User: The target is a cytokinin riboside 5'-monophosphate phosphoribohydrolase from a Rhodothermales bacterium, and the design is a 64-residue minibinder.

Target sequence: MKEVAVYCASASDLAESYRQEARDLGVGLAASGLALVYGGGNVGLMGEIARSVHERGGYVAGYIPERLMAIEGRAYDVADELIVTQTMQERKRSIFGRADAFVVLAGGLGTLEEFLEVATLRKLGYHDKPIILINTGGFYNRLLDFFAHTETEGFSPSLEGLYAVVPDAARAVELLQSALFQADSPVSP

Starting binder: MEEVKRISRRYLRDPLATNPAQRRHARLAIELAEAGDEAGARRQYEYLVRSVRRLNPELLPIFQ

Co-folded model of the target and the binder:
């Protein structure tokens, strides 16, 4: 079974477009036979994607910090696996080690920290797993502009090929299916 | 497919089989097998076994 890590916001009251994207991603993962591996939360986009995966008969594995597990309603406690971690580093390490690919939804500092970690590790050659950034409604445009700025100023080499940027969940699922269920050979047309 | 259905039904009858996600996988395995979707049925069965192994290993004998 192939497993996809999803990094996303836990914030409440996000615009519907972000919530719908999380649900669409959950539907696509379940339909593709891809397990969800994520932060184990029941609120925000984390809750949206976990419920969406389960509504379509998918598999959900969550890694939740002990302190959040103790708070009523915060854990997605009906997950197929719910693993309690003692530290945020243990949580990130466990998700990273288990996943076959990474998908990043809209989010804040925690989401960006997770994205930057897996992107940096890929850049440094520690893994070759696919990384997909879902740019819902252009949410990440300013971040991508800043990455281009770091290249122009000489702080980063070209980031081309390090991760894919897609407009929505449907395109992300297409890339996941191609990367995870087809031959891993690079093919020139 | 008959074995996947038989074992999944045995799981659903066990009084200790109370996990909602596991029960959903077992029901879907049966439904998809009855609909002729072997790949879907085996996927749901695999999910059931994996979750049981991780959360309820005392139920593993059902699957053997």
């Amino acid at each position: 079974m192939k497993e996809v890590a999803v990094y996303c916001a836990s914030a409440s009251d996000l615009a519907e477009s972000y919530r719908q994207e999380a649900r669409d991603l959950g539907v696509g993962l379940a339909a593709s036979g891809l397990a969800l591996v994520y932060g184990g939360g029941n609120v925000g986009l984390m809750g949206e994607i976990a419920r969406s995966v389960h509504e379509r008969g998918g598999y959900v594995a969550g890694y939740i910090p002990e302190r959040l597990m103790a708070i009523e309603g915060r854990a997605y406690d009906v997950a197929d696996e719910l693993i309690v971690t003692q530290t945020m580093q243990e949580r990130k390490r466990s998700i990273f080690g288990r996943a076959d690919a990474f998908v990043v939804l809209a989010g804040g500092l925690g989401t960006l920290e997770e994205f930057l970690e897996v992107a940096t590790l890929r850049k440094l050659g520690y893994h070759d797993k696919p990384i997909i950034l879902i740019n819902t409604g252009g949410f990440y445009n300013r971040l991508l502009d800043f990455f281009a700025h770091t290249e122009t100023e000489g702080f980063s080499p070209s980031l081309e090929g390090l991760y894919a940027v897609v407009p929505d969940a449907a395109r992300a699922v297409e890339l996941l299916q191609s990367a995870l269920f087809q031959a891993d050979s690079p093919v020139s047309p | 497919m008959e074995e996947v259905k038989r074992i999944s039904r045995r799981y659903l009858r066990d009084p200790l089989a109370t996990n909602p996600a596991q029960r959903r996988h077992a029901r879907l395995a049966i439904e998809l097998a009855e609909a002729g979707d072997e790949a879907g049925a085996r996927r749901q069965y695999e999910y059931l076994v994996r979750s049981v192994r991780r959360l309820n290993p005392e139920l593993l004998p059902i699957f053997q």

Where does it sit?

Reply: Its second and third helices face a patch of target loops, strands and helix ends, including M1, G33, H54, G57 to Y59, D80 and E81. All structures and outcomes here are computed, with no affinity measurements behind them.

User: Taking this as the parent sequence, is the binder substitution Y47F an upgrade?

Reply: No, a predicted downgrade. Y47, on helix 3, rests against the target's M1, G58 and Y59. Phenylalanine lacks only the hydroxyl, yet the variant has no reliable pose, and the old contacts don't explain why.

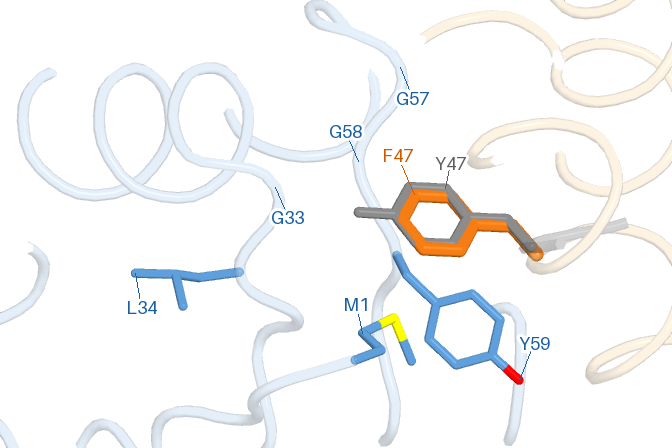
Y47F near target M1, G58 and Y59, with the old side chain gray, the new one orange and target residues blue. Throughout, dashed lines are the polar contacts of just the one model drawn; the text goes by what most predictions agree on, which may be fewer bonds.

User: Classify A21Q+L28R+Y47F as affinity-enhancing, affinity-reducing or neutral.

Reply: Affinity-reducing, by prediction. On helix 2, A21 grazes the target's H54, V78 and D80, and L28 grazes G57. Both become longer and polar, but the placement is uncertain and no single substitution can be blamed.

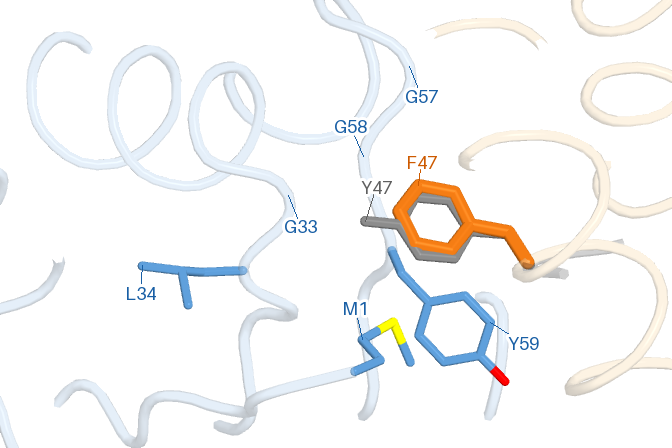
Y47F from this variant, near target M1, G58 and Y59.

User: Would you expect A21Q alone to help the binder engage the target?

Reply: No, predicted engagement seems unaffected. Glutamine reaches far enough to lie against the target's H54, but that brings no clear gain, so the parent sequence stays.

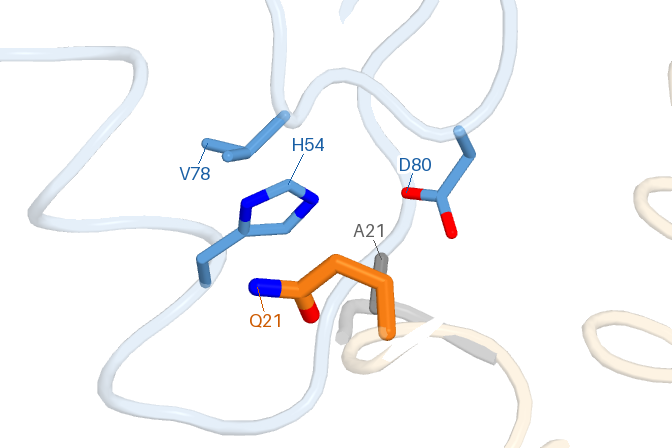
A21Q beside target H54, V78 and D80.

User: Is H25K an upgrade?

Reply: No, it is modelled as a downgrade. H25, on helix 2, hydrogen-bonds to the target's D80. Lysine could in principle pair with that acid, but no dependable pose emerges in this background.

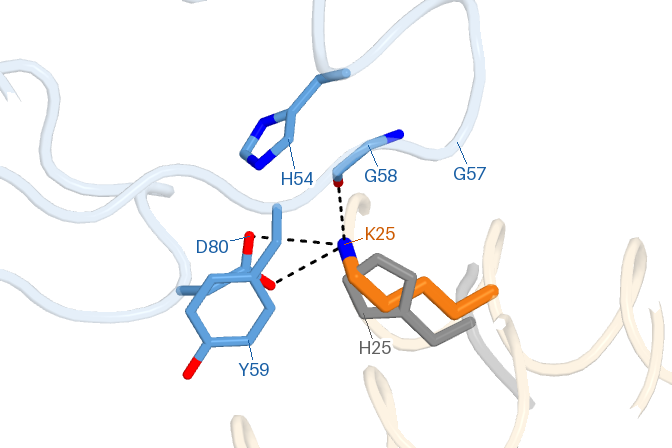
H25K near target G58, Y59 and D80.

User: How would you classify Y47L?

Reply: Strongly affinity-reducing in the prediction, with no settled pose. Leucine probably cannot cover the target's M1, G58 and Y59 as a flat ring does.

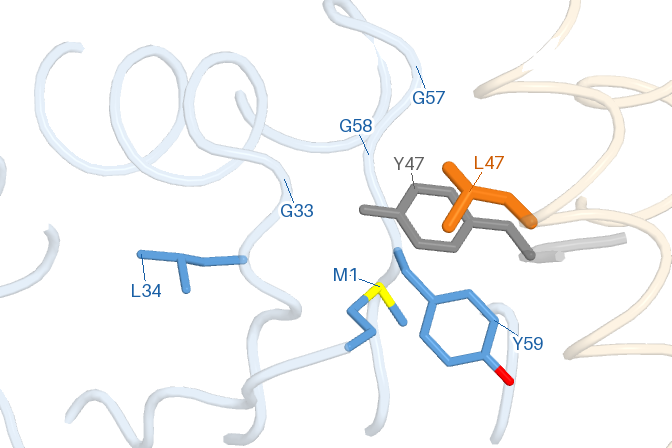
Y47L near target M1, G58 and Y59.

User: Would you expect K5L to help?

Reply: No, computed engagement is about the same. Position 5 is on helix 1, and neither side chain makes lasting contact with the target.

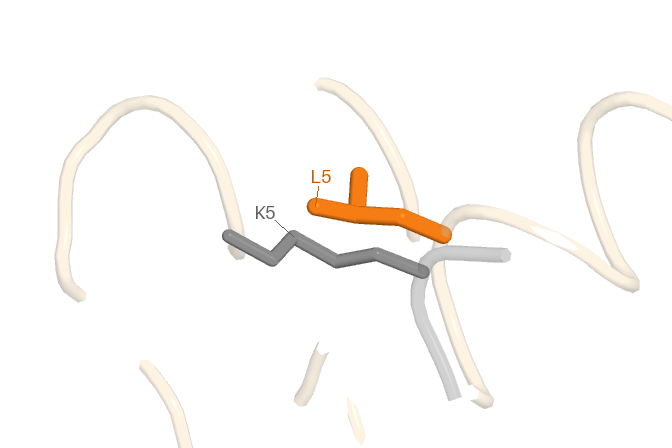
K5L, with no target residue close enough to draw.

User: Is R24F+Q44R+Y47F an upgrade?

Reply: No, a large predicted downgrade, without a trustworthy pose. R24 on helix 2 and Q44 on helix 3 hydrogen-bond to the target backbone at H54 and G57, respectively. Phenylalanine cannot replace the first bond and arginine may overreach the second, though this step doesn't separate the effects.

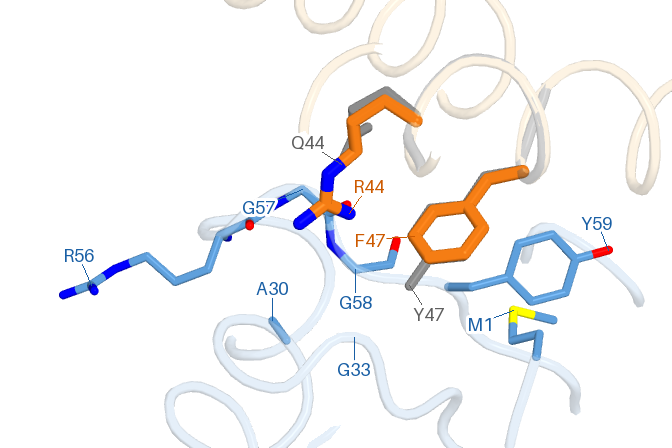
Y47F and Q44R laid onto the parent pose, near target M1, G57 and Y59.

User: How does A21L classify?

Reply: As sharply affinity-reducing in the model, which cannot place it reliably. Glutamine is tolerated here, so size alone is an unlikely cause. A branched, greasy side chain may suit the polar surroundings of the target's H54 and D80 poorly.

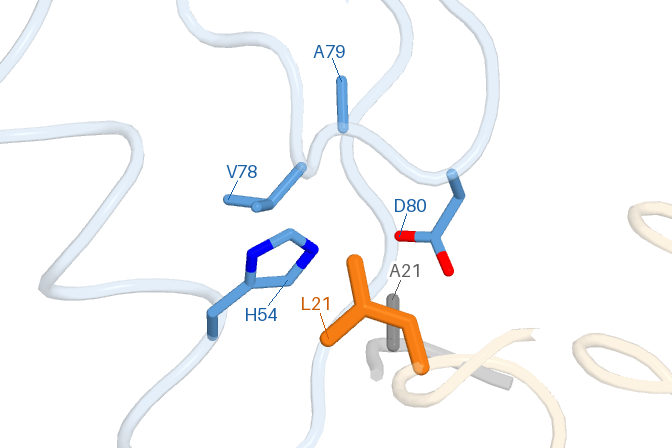
A21L near target H54, V78 and D80.

User: Would you expect H25Q to help?

Reply: No, it is predicted to hinder engagement. Glutamine can donate hydrogen bonds, but may not reproduce histidine's geometry toward the target's D80. The pose is too uncertain to tell.

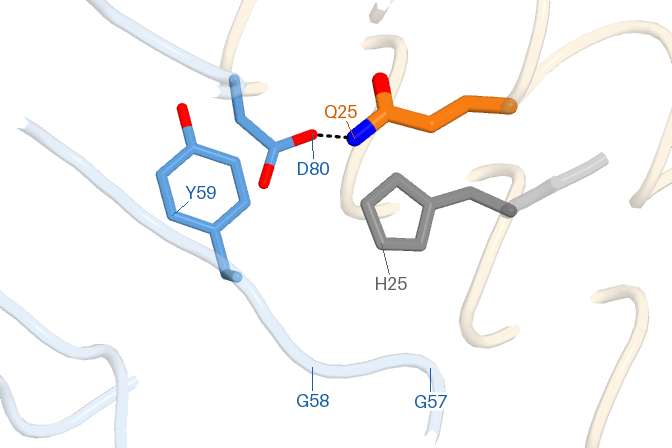
H25Q near target Y59 and D80.

User: Is R50Y an upgrade?

Reply: Yes, a large predicted upgrade. R50, on helix 3, forms salt bridges with the target's E3 and E81, but sits near its positive R98. Tyrosine keeps the packing against M1 and Y59 and hydrogen-bonds to E3. Removing the repulsion while supplying a ring plausibly outweighs the lost salt bridges. Elsewhere, binder R43 gains a bond to the target's A31 backbone, while S51 loses its bond to the D80 backbone. This becomes the parent sequence.

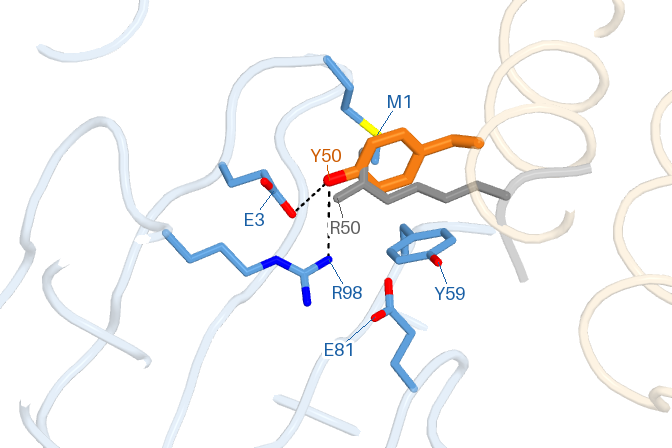
R50Y among target M1, E3, Y59, E81 and R98.

User: Classify R24V+L28M+R54Y.

Reply: Heavily affinity-reducing, as computed, with no convincing pose. In the parent sequence, R24 bonds to the target's H54 and pairs with D80, L28 skims G57, and R54 on helix 3 pairs with E81. Losing both salt bridges is a plausible cause, though neither loss is tested alone.

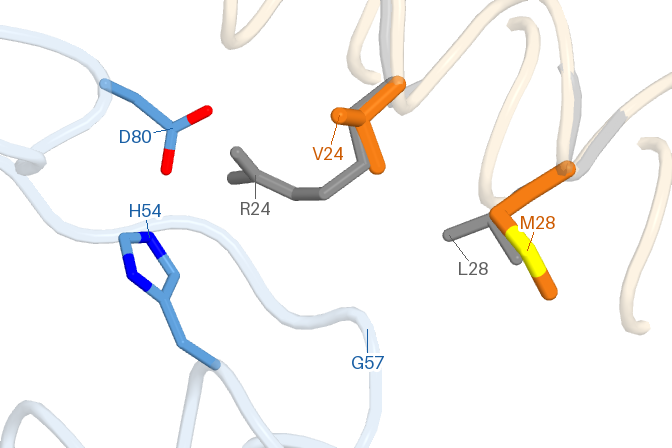
R24V and L28M laid onto the parent pose, near target H54, G57 and D80.

User: Would you expect A21Q+H25K+Y47F to help?

Reply: Yes, the prediction says it should. Q21 keeps alanine's contact with the target's D80 and adds a hydrogen bond to the V78 backbone. K25 replaces histidine's hydrogen bond with a salt bridge to D80, bonds to the G58 backbone and leans on Y59. F47 retains tyrosine's contacts and adds G33 and L34, while binder R43 settles against A31.

None of these helped singly before R50Y, so the gain may depend on Y50, on their combination, or both. All three enter the parent sequence.

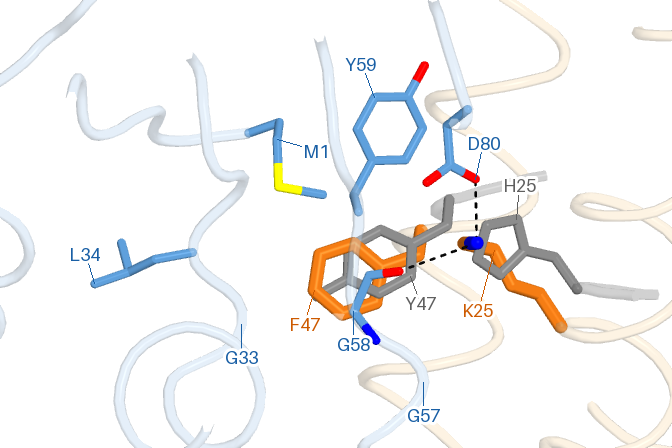
Y47F and H25K near target G33, L34, G58, Y59 and D80.

User: Is K25Y+F47S+R54Q an upgrade?

Reply: No, a steep modelled downgrade that leaves the pose unresolved. It removes the charges that pair with the target's D80 and E81, along with the ring covering M1, G58 and Y59. Any of these losses could matter.

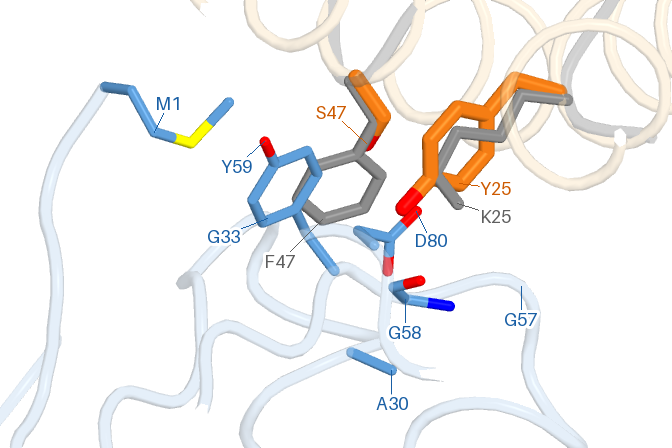
F47S and K25Y laid onto the parent pose, near target M1, Y59 and D80.

User: Which class does K25R fall into?

Reply: Affinity-reducing, by a wide predicted margin. Arginine keeps lysine's contacts and adds a bond to the target's G57 backbone. Binder Q21 gains packing on V78 and R43 a bond to the A30 backbone. However, R24 loses its bond to the H54 backbone, and R43 and Q44 lose packing on A31 and G57. The bulkier tip may displace its neighbours.

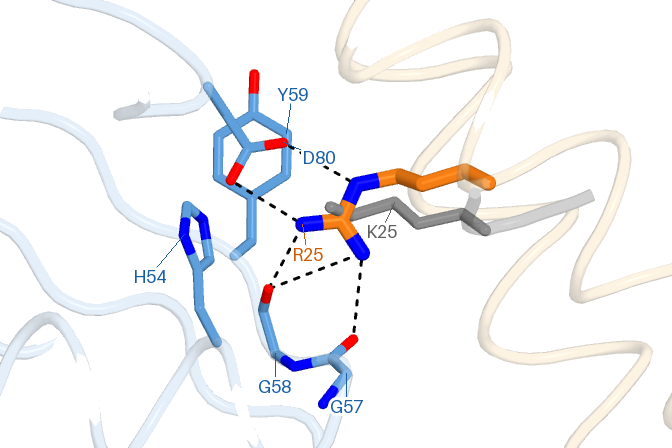
K25R near target G57, G58, Y59 and D80.

User: Would you expect Y50W+R54Y+L55T to help?

Reply: No, it should hinder engagement severely, and no firm pose is predicted. Tryptophan lacks the hydroxyl that bonds to the target's E3, tyrosine cannot form a salt bridge with E81, and threonine shortens a helix 3 side chain resting on E81. Their separate costs are unknown.

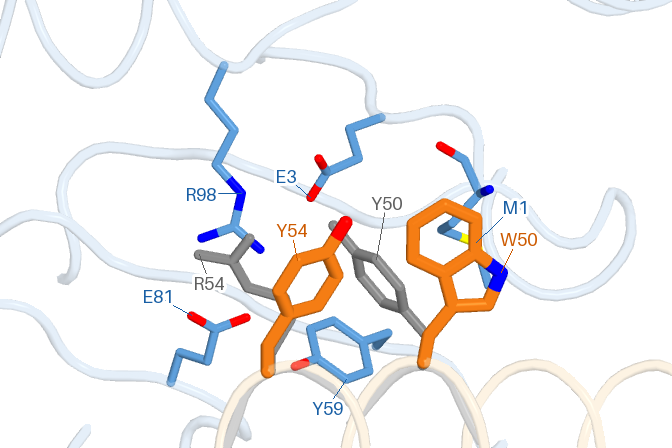
Y50W and R54Y laid onto the parent pose, near target E3, Y59, E81 and R98.

User: Is Y50D an upgrade?

Reply: No, a major computed downgrade. Aspartate touches the target's M1 and bonds to its backbone, but gives up Y59 and E3. Binder R54 gains a salt bridge to E3 and loses its packing on E81. A short acid probably leaves the surface uncovered and may repel E3.

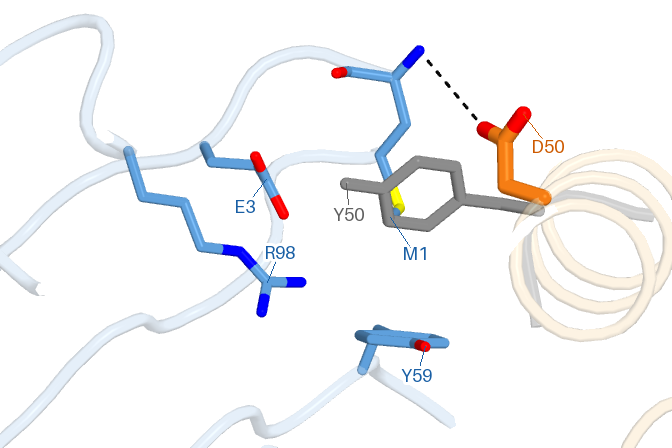
Y50D near target M1, E3, Y59 and R98.

User: Classify E46R.

Reply: Affinity-enhancing, as predicted, and it joins the parent sequence. Either side chain at this helix 3 position only brushes the target's M1, so contacts don't explain the gain. Reversing the charge might suit the target's acidic groups at longer range.

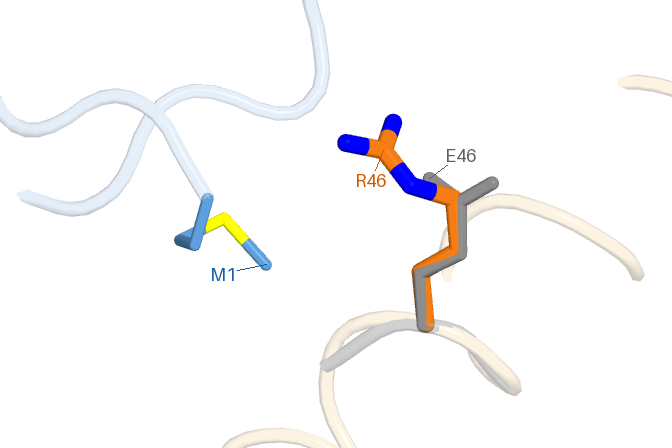
E46R beside target M1.

User: Which design is best overall?

Reply: The one carrying A21Q+H25K+E46R+Y47F+R50Y, predicted to be far better than the start, with a confidently modelled interface.

Final binder: MEEVKRISRRYLRDPLATNPQQRRKARLAIELAEAGDEAGARRQYRFLVYSVRRLNPELLPIFQ

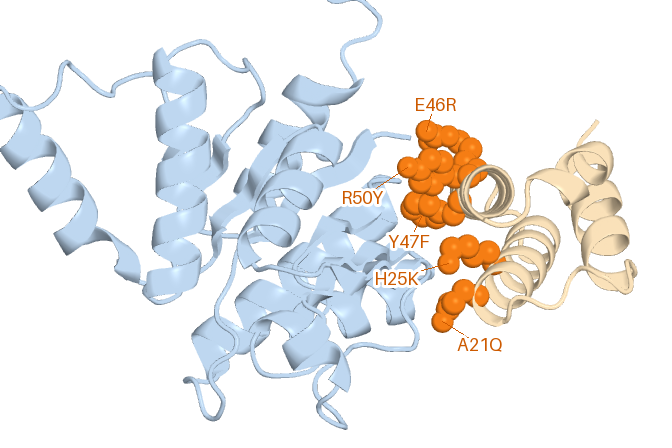
The final complex, target pale blue and binder pale orange, with side chains that differ from the start as orange spheres.

User: What does this target want from a binder?

Reply: The predictions favor aromatic rings at binder positions 47 and 50, covering the target's M1 and Y59. Tyrosine at 50, which also bonds to E3, gives the clearest single gain. With it in place, F47, Q21 and K25 work as a set, the latter two meeting the target around D80. Arginine is preferred to glutamate at 46.

Binder R24, R43 and Q44 supply hydrogen bonds to the target backbone, and R54 pairs with E81 beside L55, though none of these is tested alone. The predictions disfavor leucine at 21 or 47, glutamine or arginine at 25, aspartate at 50, and combinations that strip the positive charges facing D80 and E81.